# A nanobody against a Vibrio helix-turn-helix domain protein

The target is a helix-turn-helix domain protein from the Vibrio harveyi group; the sequence used may be just one domain of it.

Target sequence: MTTQTNRDQFIQNNADKMSAQEMATKLGIQKASLIAHARKKGIELVKENSLKQNVSKRSQEEIDLFVRKIHSMSVKRTATEIAEDLDISKGYVLSLAERNKIELTFNNLIAEIKKLATENKSAQEVASIVNLSTSHVYKLAQIYKISFKRNSIAELKWDTQQAVQLYLVQKKPFNKVLETFGLEKASKDVREFVRSDLYNGVFNTVFN

Starting nanobody (VHH): EVQLVESGGGLVQAGGSLRLSCVASGISFMFGDMAWYRQPPGNERDWVATIMIFGPVYADSVKGRFTVSRDNAKNTLYLQMNSLEPEDTATYYCWDDDEQIWGQGTLVTVSS

A model of the two together, with the target as the first chain:
Amino acid sequence: MTTQTNRDQFIQNNADKMSAQEMATKLGIQKASLIAHARKKGIELVKENSLKQNVSKRSQEEIDLFVRKIHSMSVKRTATEIAEDLDISKGYVLSLAERNKIELTFNNLIAEIKKLATENKSAQEVASIVNLSTSHVYKLAQIYKISFKRNSIAELKWDTQQAVQLYLVQKKPFNKVLETFGLEKASKDVREFVRSDLYNGVFNTVFN
Amino acid sequence: EVQLVESGGGLVQAGGSLRLSCVASGISFMFGDMAWYRQPPGNERDWVATIMIFGPVYADSVKGRFTVSRDNAKNTLYLQMNSLEPEDTATYYCWDDDEQIWGQGTLVTVSS
Repeated sequence: MTTQTNRDQFIQNNADKMSAQEMATKLGIQKASLIAHARKKGIELVKENSLKQNVSKRSQEEIDLFVRKIHSMSVKRTATEIAEDLDISKGYVLSLAERNKIELTFNNLIAEIKKLATENKSAQEVASIVNLSTSHVYKLAQIYKISFKRNSIAELKWDTQQAVQLYLVQKKPFNKVLETFGLEKASKDVREFVRSDLYNGVFNTVFN
Repeated sequence: EVQLVESGGGLVQAGGSLRLSCVASGISFMFGDMAWYRQPPGNERDWVATIMIFGPVYADSVKGRFTVSRDNAKNTLYLQMNSLEPEDTATYYCWDDDEQIWGQGTLVTVSS
């Protein structure tokens, strides 16, 4: 009853602004059901071609806002993330950035890290190329699910399950976990490798 | 280059509260273990608290009174200090375990 009234109001309010498919999707019903209901209620629906023109008629003020937001996010978000935040397509984000000469520096950084990883470069090599610390590269790889080929570390006395137990269950900070394995004076690249391994193990344990 | 800058220190009466901040300058992600240490006058640097991936751990002397937290959007580590005592008087330092660096410290003086 209330839900039916709300659906009628939604359709009436949006019939001239939104396609039948968009409205059906938002209401969780089939397009054909929405069209039949609109006919029964006398609600006129716009044609899909008319809506294409309406989308292209975004105000200059709205476009200027998108451009400002893209510029502000360009140094901290990927193009996909910017598109999701603004609720517009990734293609539109890229188009606006190009037309307004905005370099998507963070998006390009993540793309370069991914490319170098597929070229079998280590995290240390990648860090040197993109001018970041190895720790920073590992953090970005974890967030954006980038895998690096391992250097051989088979000689280390490092046990992922024991390390996870120390860190997650016994609540020993990472520096104390290193001491347990005799790695407190390990090189930076060994330290970064075992940190990444520990954190992956901890997340896998917590989230199955 | 990453630098840590502590702030929020000062003079406070016993029983009072103070909030310290540690801001990472430059390009940094404060994702791993971060810690607070303190150096009382004439003494060695003592561990206070560490914020780990899934939560904090505290020295027994501050448990229940101090709370460590971080805001990754602002690259800032916080130490909320409540029920301060004269023995909490020290220079407080921020430590970033990933970068293996210290901040310059901020002085907290608790008067009786």

The site combines exposed charges with a hydrophobic patch. Helices of the target present Tyr167, Arg191, Arg195, Tyr199, Val202 and Phe203, beside a loop running from Lys171 to Pro173. The starting nanobody also reaches the target's His136, Lys139 and Gln142.

All structures and binding effects described here are computed, and none has been tested by experiment. Both chains are numbered sequentially, without an antibody numbering scheme. Changes always refer to the nanobody, and their contact partners to the target. Each candidate is built from the running best and compared with it.

## Candidate 1

Ile53Leu and Val57Thr alter CDR2, and Asp98Phe alters CDR3. Ile53 rests against Tyr167 and Tyr199, Val57 touches Pro173, and Asp98 forms salt bridges with Lys139 and Arg195.

Computed binding goes up, and this becomes the running best. In a shifted pose, Leu53 keeps the backbone hydrogen bond to Tyr167 and exchanges Tyr199 for Val202 and Phe203. Thr57 stays on Pro173, while Phe98 lies against Lys139 and Arg195. Nonpolar packing may outweigh the lost salt bridges, although no change is tested alone.

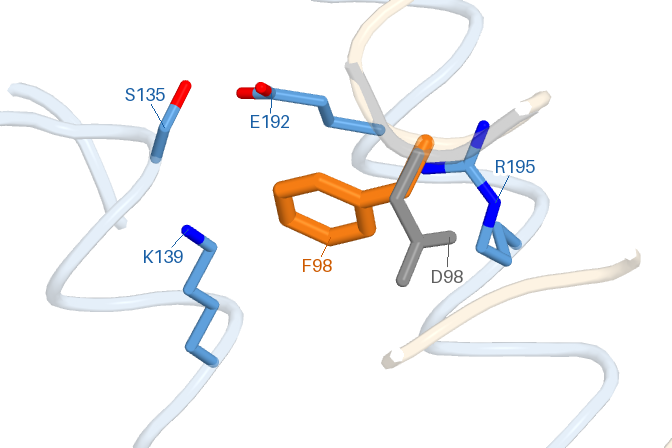
Asp98Phe near target Lys139 and Arg195, with the old binder overlaid on the new pose, the old side chain gray, the new one orange and target residues blue. Here and below, any dashes link polar atoms that lie close in one sampled model; the text follows the consensus of the predictions, so the two can differ.

## Candidate 2

The changes are Phe31Tyr, Asp33Val, Leu53Pro and Asp97Lys. Phe31 touches Lys139, Gln142 and Ile143; Asp33 hydrogen-bonds to Tyr167 and the Phe174 backbone; Leu53 bonds to Tyr167; and Asp97 pairs with Arg195.

Computed binding falls sharply, and no reliable pose emerges. Valine cannot reproduce the side-chain bonds of Asp33, proline lacks a backbone NH, and lysine may repel Arg195.

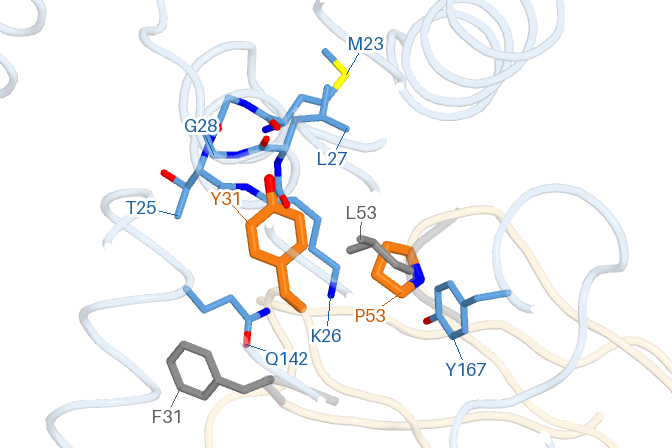
Phe31Tyr and Leu53Pro, overlaid on the earlier pose, with target Lys26, Gln142 and Tyr167.

## Candidate 3

Phe31Trp, Gly32Tyr, Thr50Lys and Thr57Val come together. Phe31 sits by Gln142, Gly32 grazes Tyr199, and both threonines contact Pro173.

Computed binding goes far down. The nanobody moves, and although Tyr32 meets Tyr199, Trp31 and Val57 have no stable partner and Lys50 only brushes Lys171 and Pro173. Asp33 loses its bond to the Phe174 backbone. Added bulk may displace the loops.

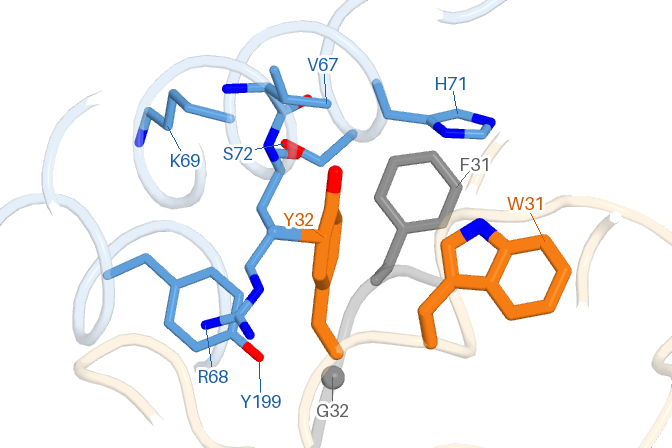
Phe31Trp and Gly32Tyr with target Arg68, His71 and Tyr199, the old binder overlaid on the new pose.

## Candidate 4

This candidate carries Gly32His, Leu53Pro and Gly55Ser. Gly32 lies at the edge of Tyr199, Leu53 contacts Tyr167, Val202 and Phe203, and Gly55 has no lasting contact.

The result is a steep drop in computed binding, with no dependable placement. Proline again is a suspect, since it restricts a backbone that bonds to Tyr167, but replacing either glycine could also strain a loop.

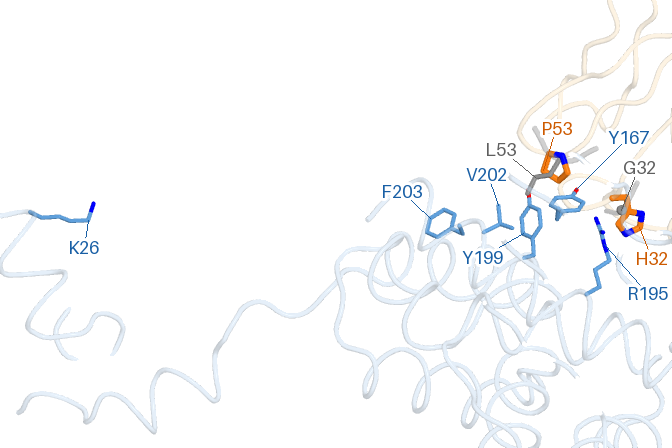
Leu53Pro and Gly32His with target Tyr167, Arg195, Tyr199 and Phe203.

## Candidate 5

Met52Val accompanies Phe98Trp and Gln100Tyr. Met52 spans Tyr167 and the Lys171 to Pro173 loop, Phe98 touches Lys139 and Arg195, and Gln100 meets Arg191.

Computed binding goes down heavily, leaving the pose uncertain. Short, branched valine probably cannot match methionine's reach, and the larger rings may crowd CDR3.

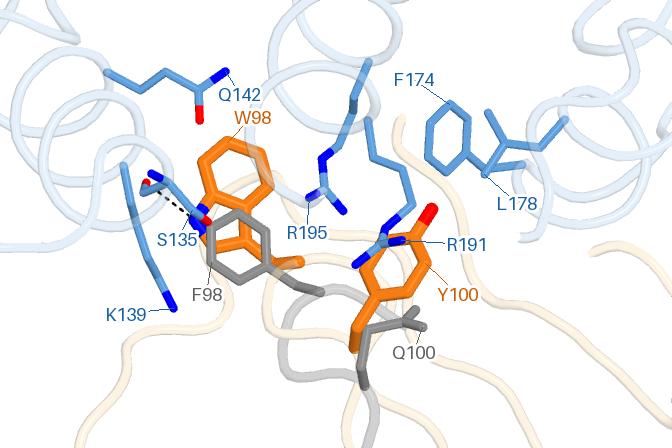
Phe98Trp and Gln100Tyr with target Lys139, Phe174, Arg191 and Arg195.

## Candidate 6

Here the changes are Phe31Tyr, Asp33Arg, Leu53Asn and Glu99Thr. Phe31 lies against Gln142 and Ile143, Asp33 and Leu53 both engage Tyr167, and Glu99 forms a salt bridge with Lys139.

A large loss of computed binding follows, without a settled pose. Plausible costs include replacing a hydrogen-bond acceptor with a long donor at 33, putting an amide against hydrophobic residues at 53, and removing the charge pair at 99.

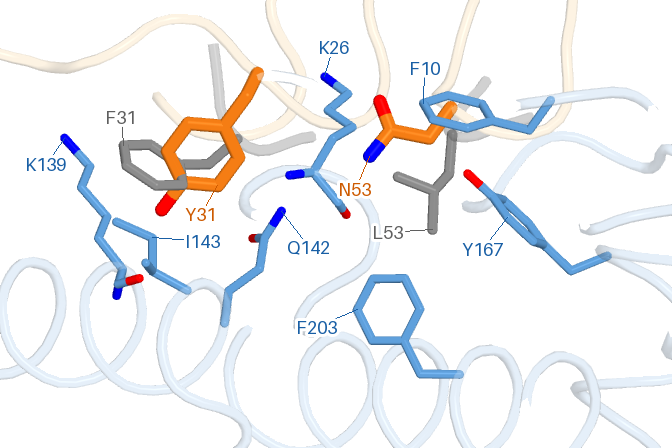
Phe31Tyr and Leu53Asn, overlaid on the earlier pose, with target Gln142, Tyr167 and Phe203.

## Candidate 7

Met52Gly, Leu53Ile and Phe54Ile alter consecutive CDR2 residues. Met52 and Leu53 share Tyr167, while Phe54 covers Leu168, Val202, Phe203 and Val206.

Computed binding drops a long way, and the complex cannot be placed with confidence. Isoleucine already occupies position 53 in the starting design, so the loss of the methionine side chain or the new branching at 54 seems more likely to be responsible.

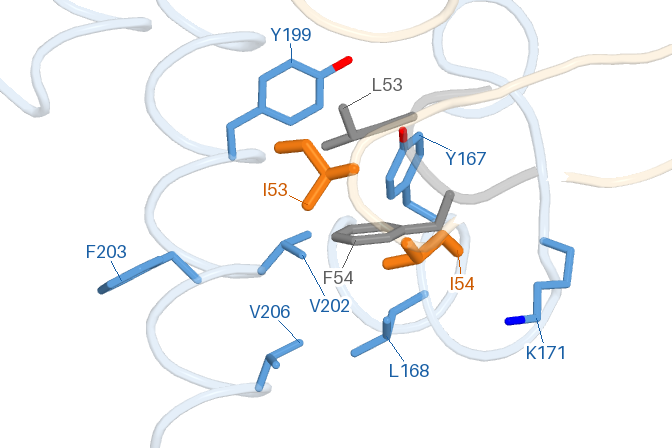
Leu53Ile and Phe54Ile with target Tyr167, Leu168, Val202 and Val206.

## Candidate 8

Phe31Tyr is combined with Asp33Leu and Asp97Pro. Phe31 contacts Gln142 and its neighbours, Asp33 bonds to Tyr167 and Phe174, and Asp97 holds Arg195 by both charge and backbone.

Computed binding goes down markedly, with no trustworthy pose. Losing both carboxylates is a likely cause, though the tyrosine cannot be judged separately.

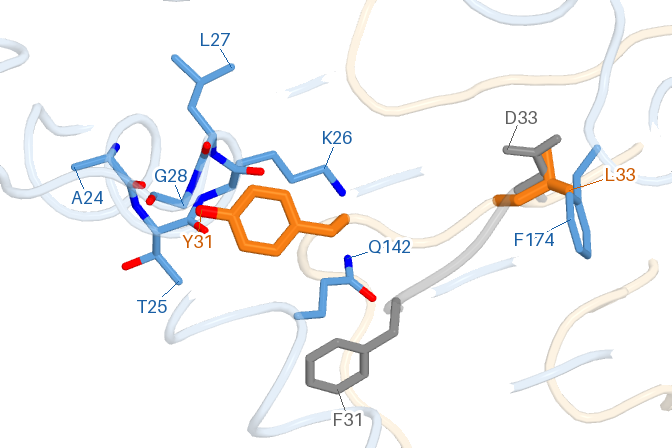
Phe31Tyr and Asp33Leu, overlaid on the earlier pose, with target Lys26, Gln142 and Phe174.

## Candidate 9

The changes are Ser28Asp, Phe31Ile, Gly32Asp and Gln100Arg. Ser28 has no steady partner, Phe31 touches Lys139, Gln142 and Ile143, Gly32 skims Tyr199, and Gln100 rests on Arg191.

Computed binding goes up, and all four changes enter the running best. The pose shifts: Ile31 lies against Arg195 and bonds to Tyr199 through its backbone, while Asp32 forms a salt bridge with Arg195. Arg100 hydrogen-bonds to Asn175 and the Glu184 backbone, despite the like charge of nearby Arg191. Asp28 makes no lasting contact.

Unchanged residues also find new partners, with Asp97 bonding to Asn175, Thr57 meeting Lys171 and Phe98 settling near Phe174. The gain probably reflects this whole rearranged network.

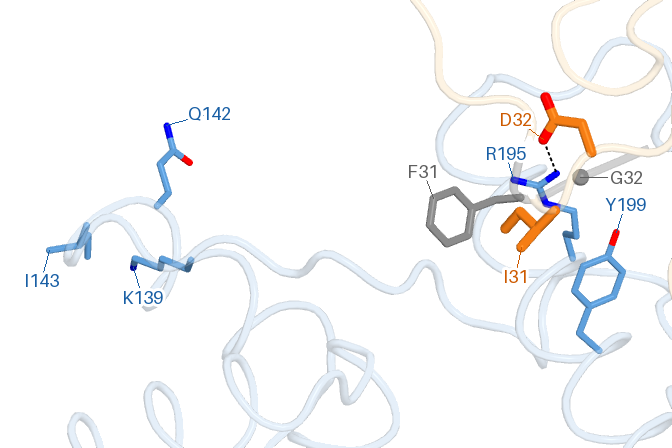
Phe31Ile and Gly32Asp with target Lys139, Gln142, Arg195 and Tyr199.

## Candidate 10

Thr57Ile, Asp97Tyr and Phe98Pro are introduced. Thr57 touches Lys171, Asp97 bonds to Asn175, and Phe98 sits among Phe174, Lys188, Arg191, Glu192 and Arg195, its backbone bonded to Arg191.

Computed binding goes far down, and no clear pose remains. Tyrosine is probably too long to copy the aspartate's bonds, and proline would leave much of the phenylalanine's space empty.

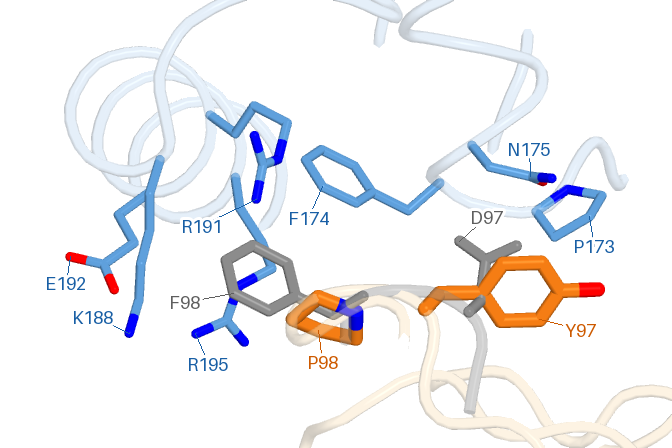
Phe98Pro and Asp97Tyr with target Phe174, Asn175, Arg191 and Arg195.

## Candidate 11

This set comprises Phe54Glu, Thr57Ser and Asp97Ala. Phe54 covers Leu168, Val202 and Val206, Thr57 meets Lys171, and Asp97 engages Asn175.

Computed binding declines steeply, with the placement unresolved. Burying glutamate on a hydrophobic patch is likely to be costly, and alanine offers Asn175 no side-chain hydrogen bond.

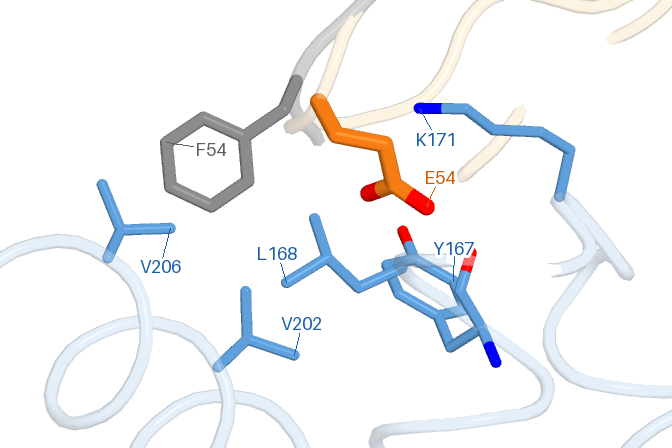
Phe54Glu, overlaid on the earlier pose, with target Leu168, Val202 and Val206.

## Candidate 12

Asp32Tyr and Leu53Met join Asp97Gln and Phe98Tyr. Asp32 pairs with Arg195, Leu53 touches Tyr167, Tyr199 and Val202, Asp97 bonds to Asn175, and Phe98 lies between Phe174 and the charged helix residues.

Computed binding suffers a large fall, and the model gives no firm pose. The Arg195 salt bridge is no longer possible, and glutamine's extra length may misalign the bonds to Asn175.

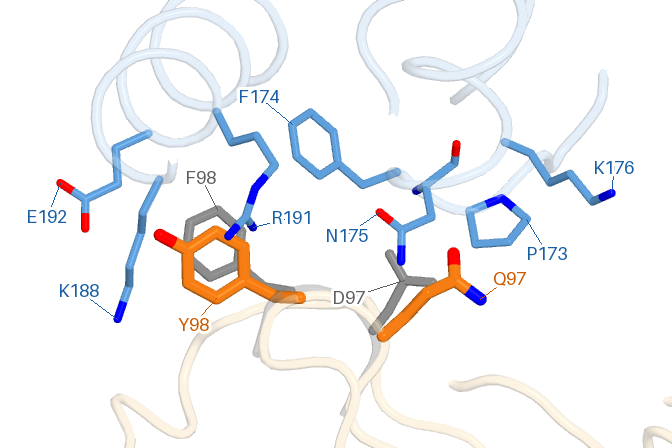
Phe98Tyr and Asp97Gln, overlaid on the earlier pose, with target Phe174, Asn175 and Glu192.

## Candidate 13

The changes are Asp32Tyr, Asp33Ser and Leu53His. Asp32 faces Arg195, Asp33 links Tyr167 and the Phe174 backbone, and Leu53 nestles against Tyr167, Tyr199 and Val202.

Computed binding goes down sharply, again without a credible pose. Serine may be too short to link both partners, while histidine brings polarity to a hydrophobic surface and tyrosine removes a charge pair.

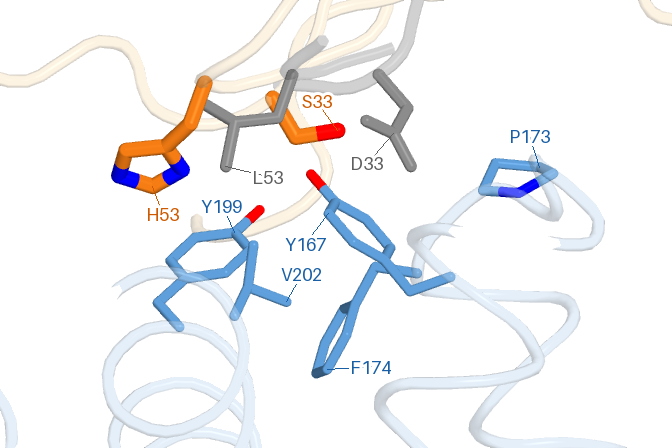
Leu53His and Asp33Ser with target Tyr167, Phe174, Tyr199 and Val202.

## Candidate 14

Asp33Glu is paired with Asp97His and Phe98Val. The aspartates bond to the target around Tyr167, Phe174 and Asn175, and Phe98 packs beside Phe174 and Arg191.

A severe drop in computed binding leaves the pose undefined. Glutamate preserves charge but changes reach, which may matter at 33; the loss of the carboxylate at 97 or the ring at 98 could equally explain the result.

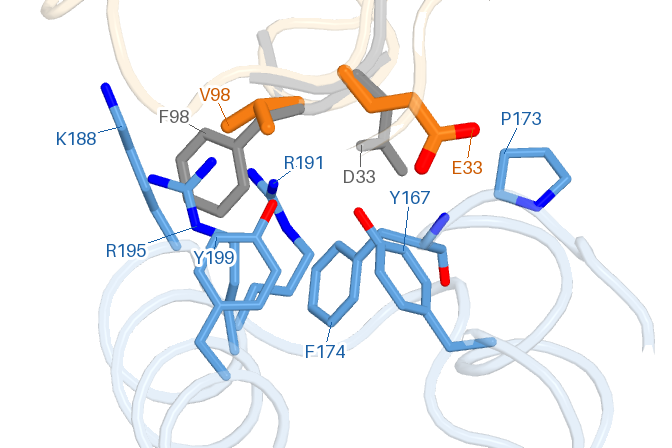
Phe98Val and Asp33Glu, overlaid on the earlier pose, with target Tyr167, Phe174 and Arg191.

## Candidate 15

This candidate makes Thr57Asp, Phe98Tyr and Arg100Gln. Thr57 contacts Lys171, Phe98 lies among Phe174, Lys188, Arg191, Glu192 and Arg195, and Arg100 bonds to Asn175 and the Glu184 backbone.

Computed binding goes down by a wide margin. Tyr98 gains a hydrogen bond to Glu192 but loses Lys188, and Asp57 hardly reaches Lys171. Gln100 keeps Asn175 but loses Glu184 and Arg191, and Asp97's bonding to Asn175 thins. The new bond and the relief of like charges apparently do not repay these losses.

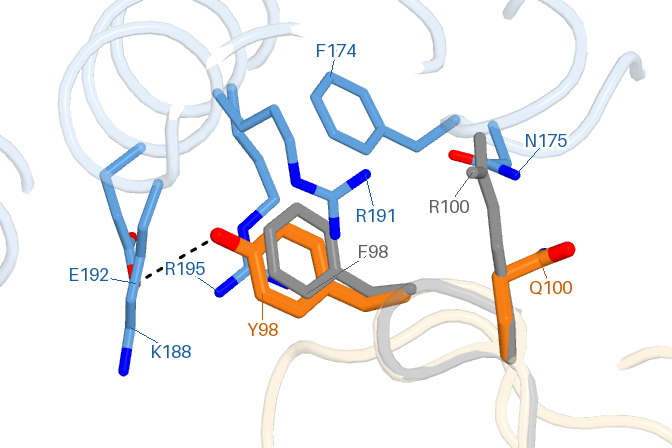
Phe98Tyr and Arg100Gln with target Asn175, Arg191 and Glu192, the old binder overlaid on the new pose.

## Candidate 16

Phe54Tyr comes with Asp97Leu and Glu99Pro. Phe54 touches Leu168, Val202 and Val206, Asp97 bonds to Asn175, and Glu99 forms a salt bridge with Lys188.

Computed binding falls heavily, and no convincing pose is found. CDR3 loses polar side chains and gains a rigid proline, which may be enough to explain the fall whatever the effect of the hydroxyl at 54.

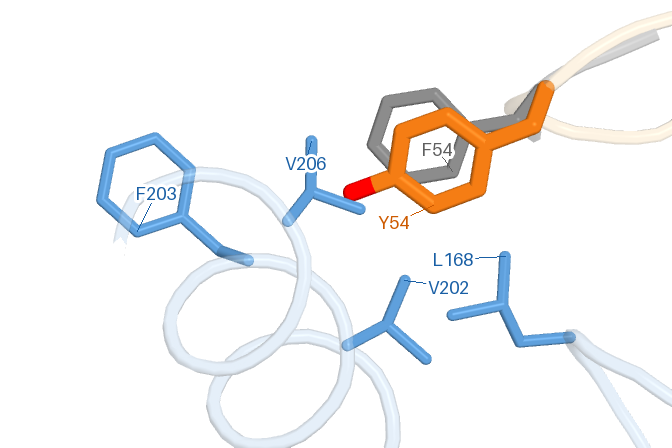
Phe54Tyr, overlaid on the earlier pose, with target Leu168, Val202 and Val206.

## Candidate 17

Phe54Leu, Gly55Leu and Pro56Thr alter CDR2. Phe54 spans Leu168, Val202 and Val206, whereas Gly55 and Pro56 have no stable contacts.

Computed binding goes up, making this the running best. With a shift in pose, Leu54 retains Val202 and Val206, Leu55 reaches Leu168 and Lys171, and Asp33 gains contact with Pro173. Thr56 has no steady partner. Two leucines may cover this surface better than a single ring, though a change in loop shape could contribute.

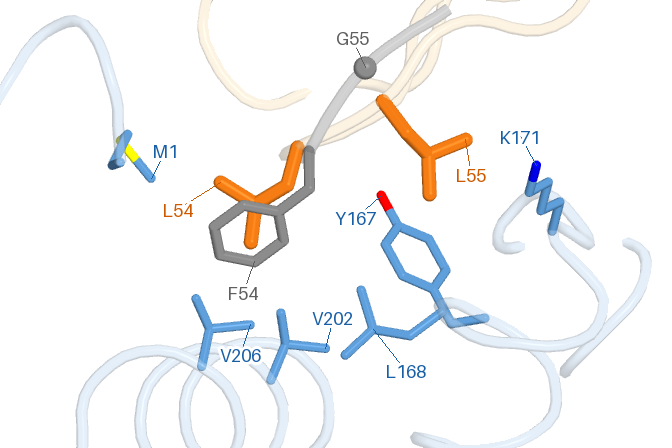
Phe54Leu and Gly55Leu with target Leu168, Lys171, Val202 and Val206, the old binder overlaid on the new pose.

## The resulting design

Candidate 17 is the best overall and carries forward the changes of candidates 1 and 9. Its computed binding is far above that of the start, and its interface is predicted with confidence.

Final nanobody: EVQLVESGGGLVQAGGSLRLSCVASGIDFMIDDMAWYRQPPGNERDWVATIMLLLTTYADSVKGRFTVSRDNAKNTLYLQMNSLEPEDTATYYCWDDFERIWGQGTLVTVSS

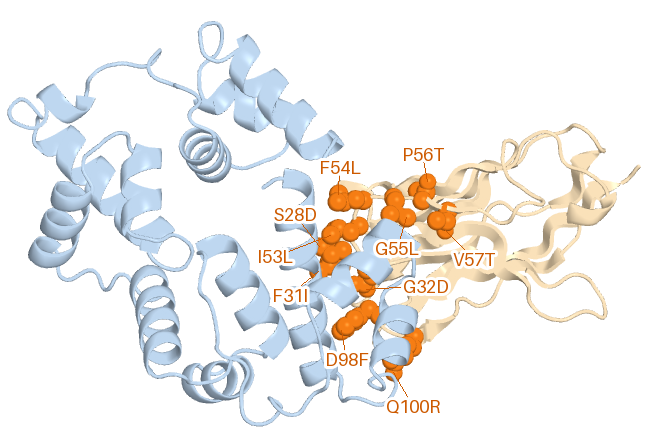
The final complex, with the target pale blue, the nanobody pale orange and side chains that differ from the start shown as orange spheres.

## What the target asks of a binder

The predictions favor a hydrophobic CDR2. The binder's Met52 spans the target's Tyr167 and adjoining loop, and leucines at 53, 54 and 55 cover the patch formed by Tyr167, Leu168, Tyr199, Val202, Phe203 and Val206.

They also favor short acidic side chains on the binder: Asp32 for the target's Arg195, Asp33 for Tyr167 and the Phe174 backbone, and Asp97 for Asn175. Around these, the binder's Ile31 meets Arg195 and Tyr199, Phe98 packs between Phe174 and the stems of charged residues, Glu99 pairs with Lys188, and Arg100 reaches Asn175 and Glu184.

The predictions argue against replacing Asp33 or Asp97, shortening Met52, adding polar groups at 53 or 54, placing bulky rings at 32, and putting proline at 53 or 97 to 99. Because every candidate combines several changes, these preferences are inferences from combinations, and no single change is shown to be decisive.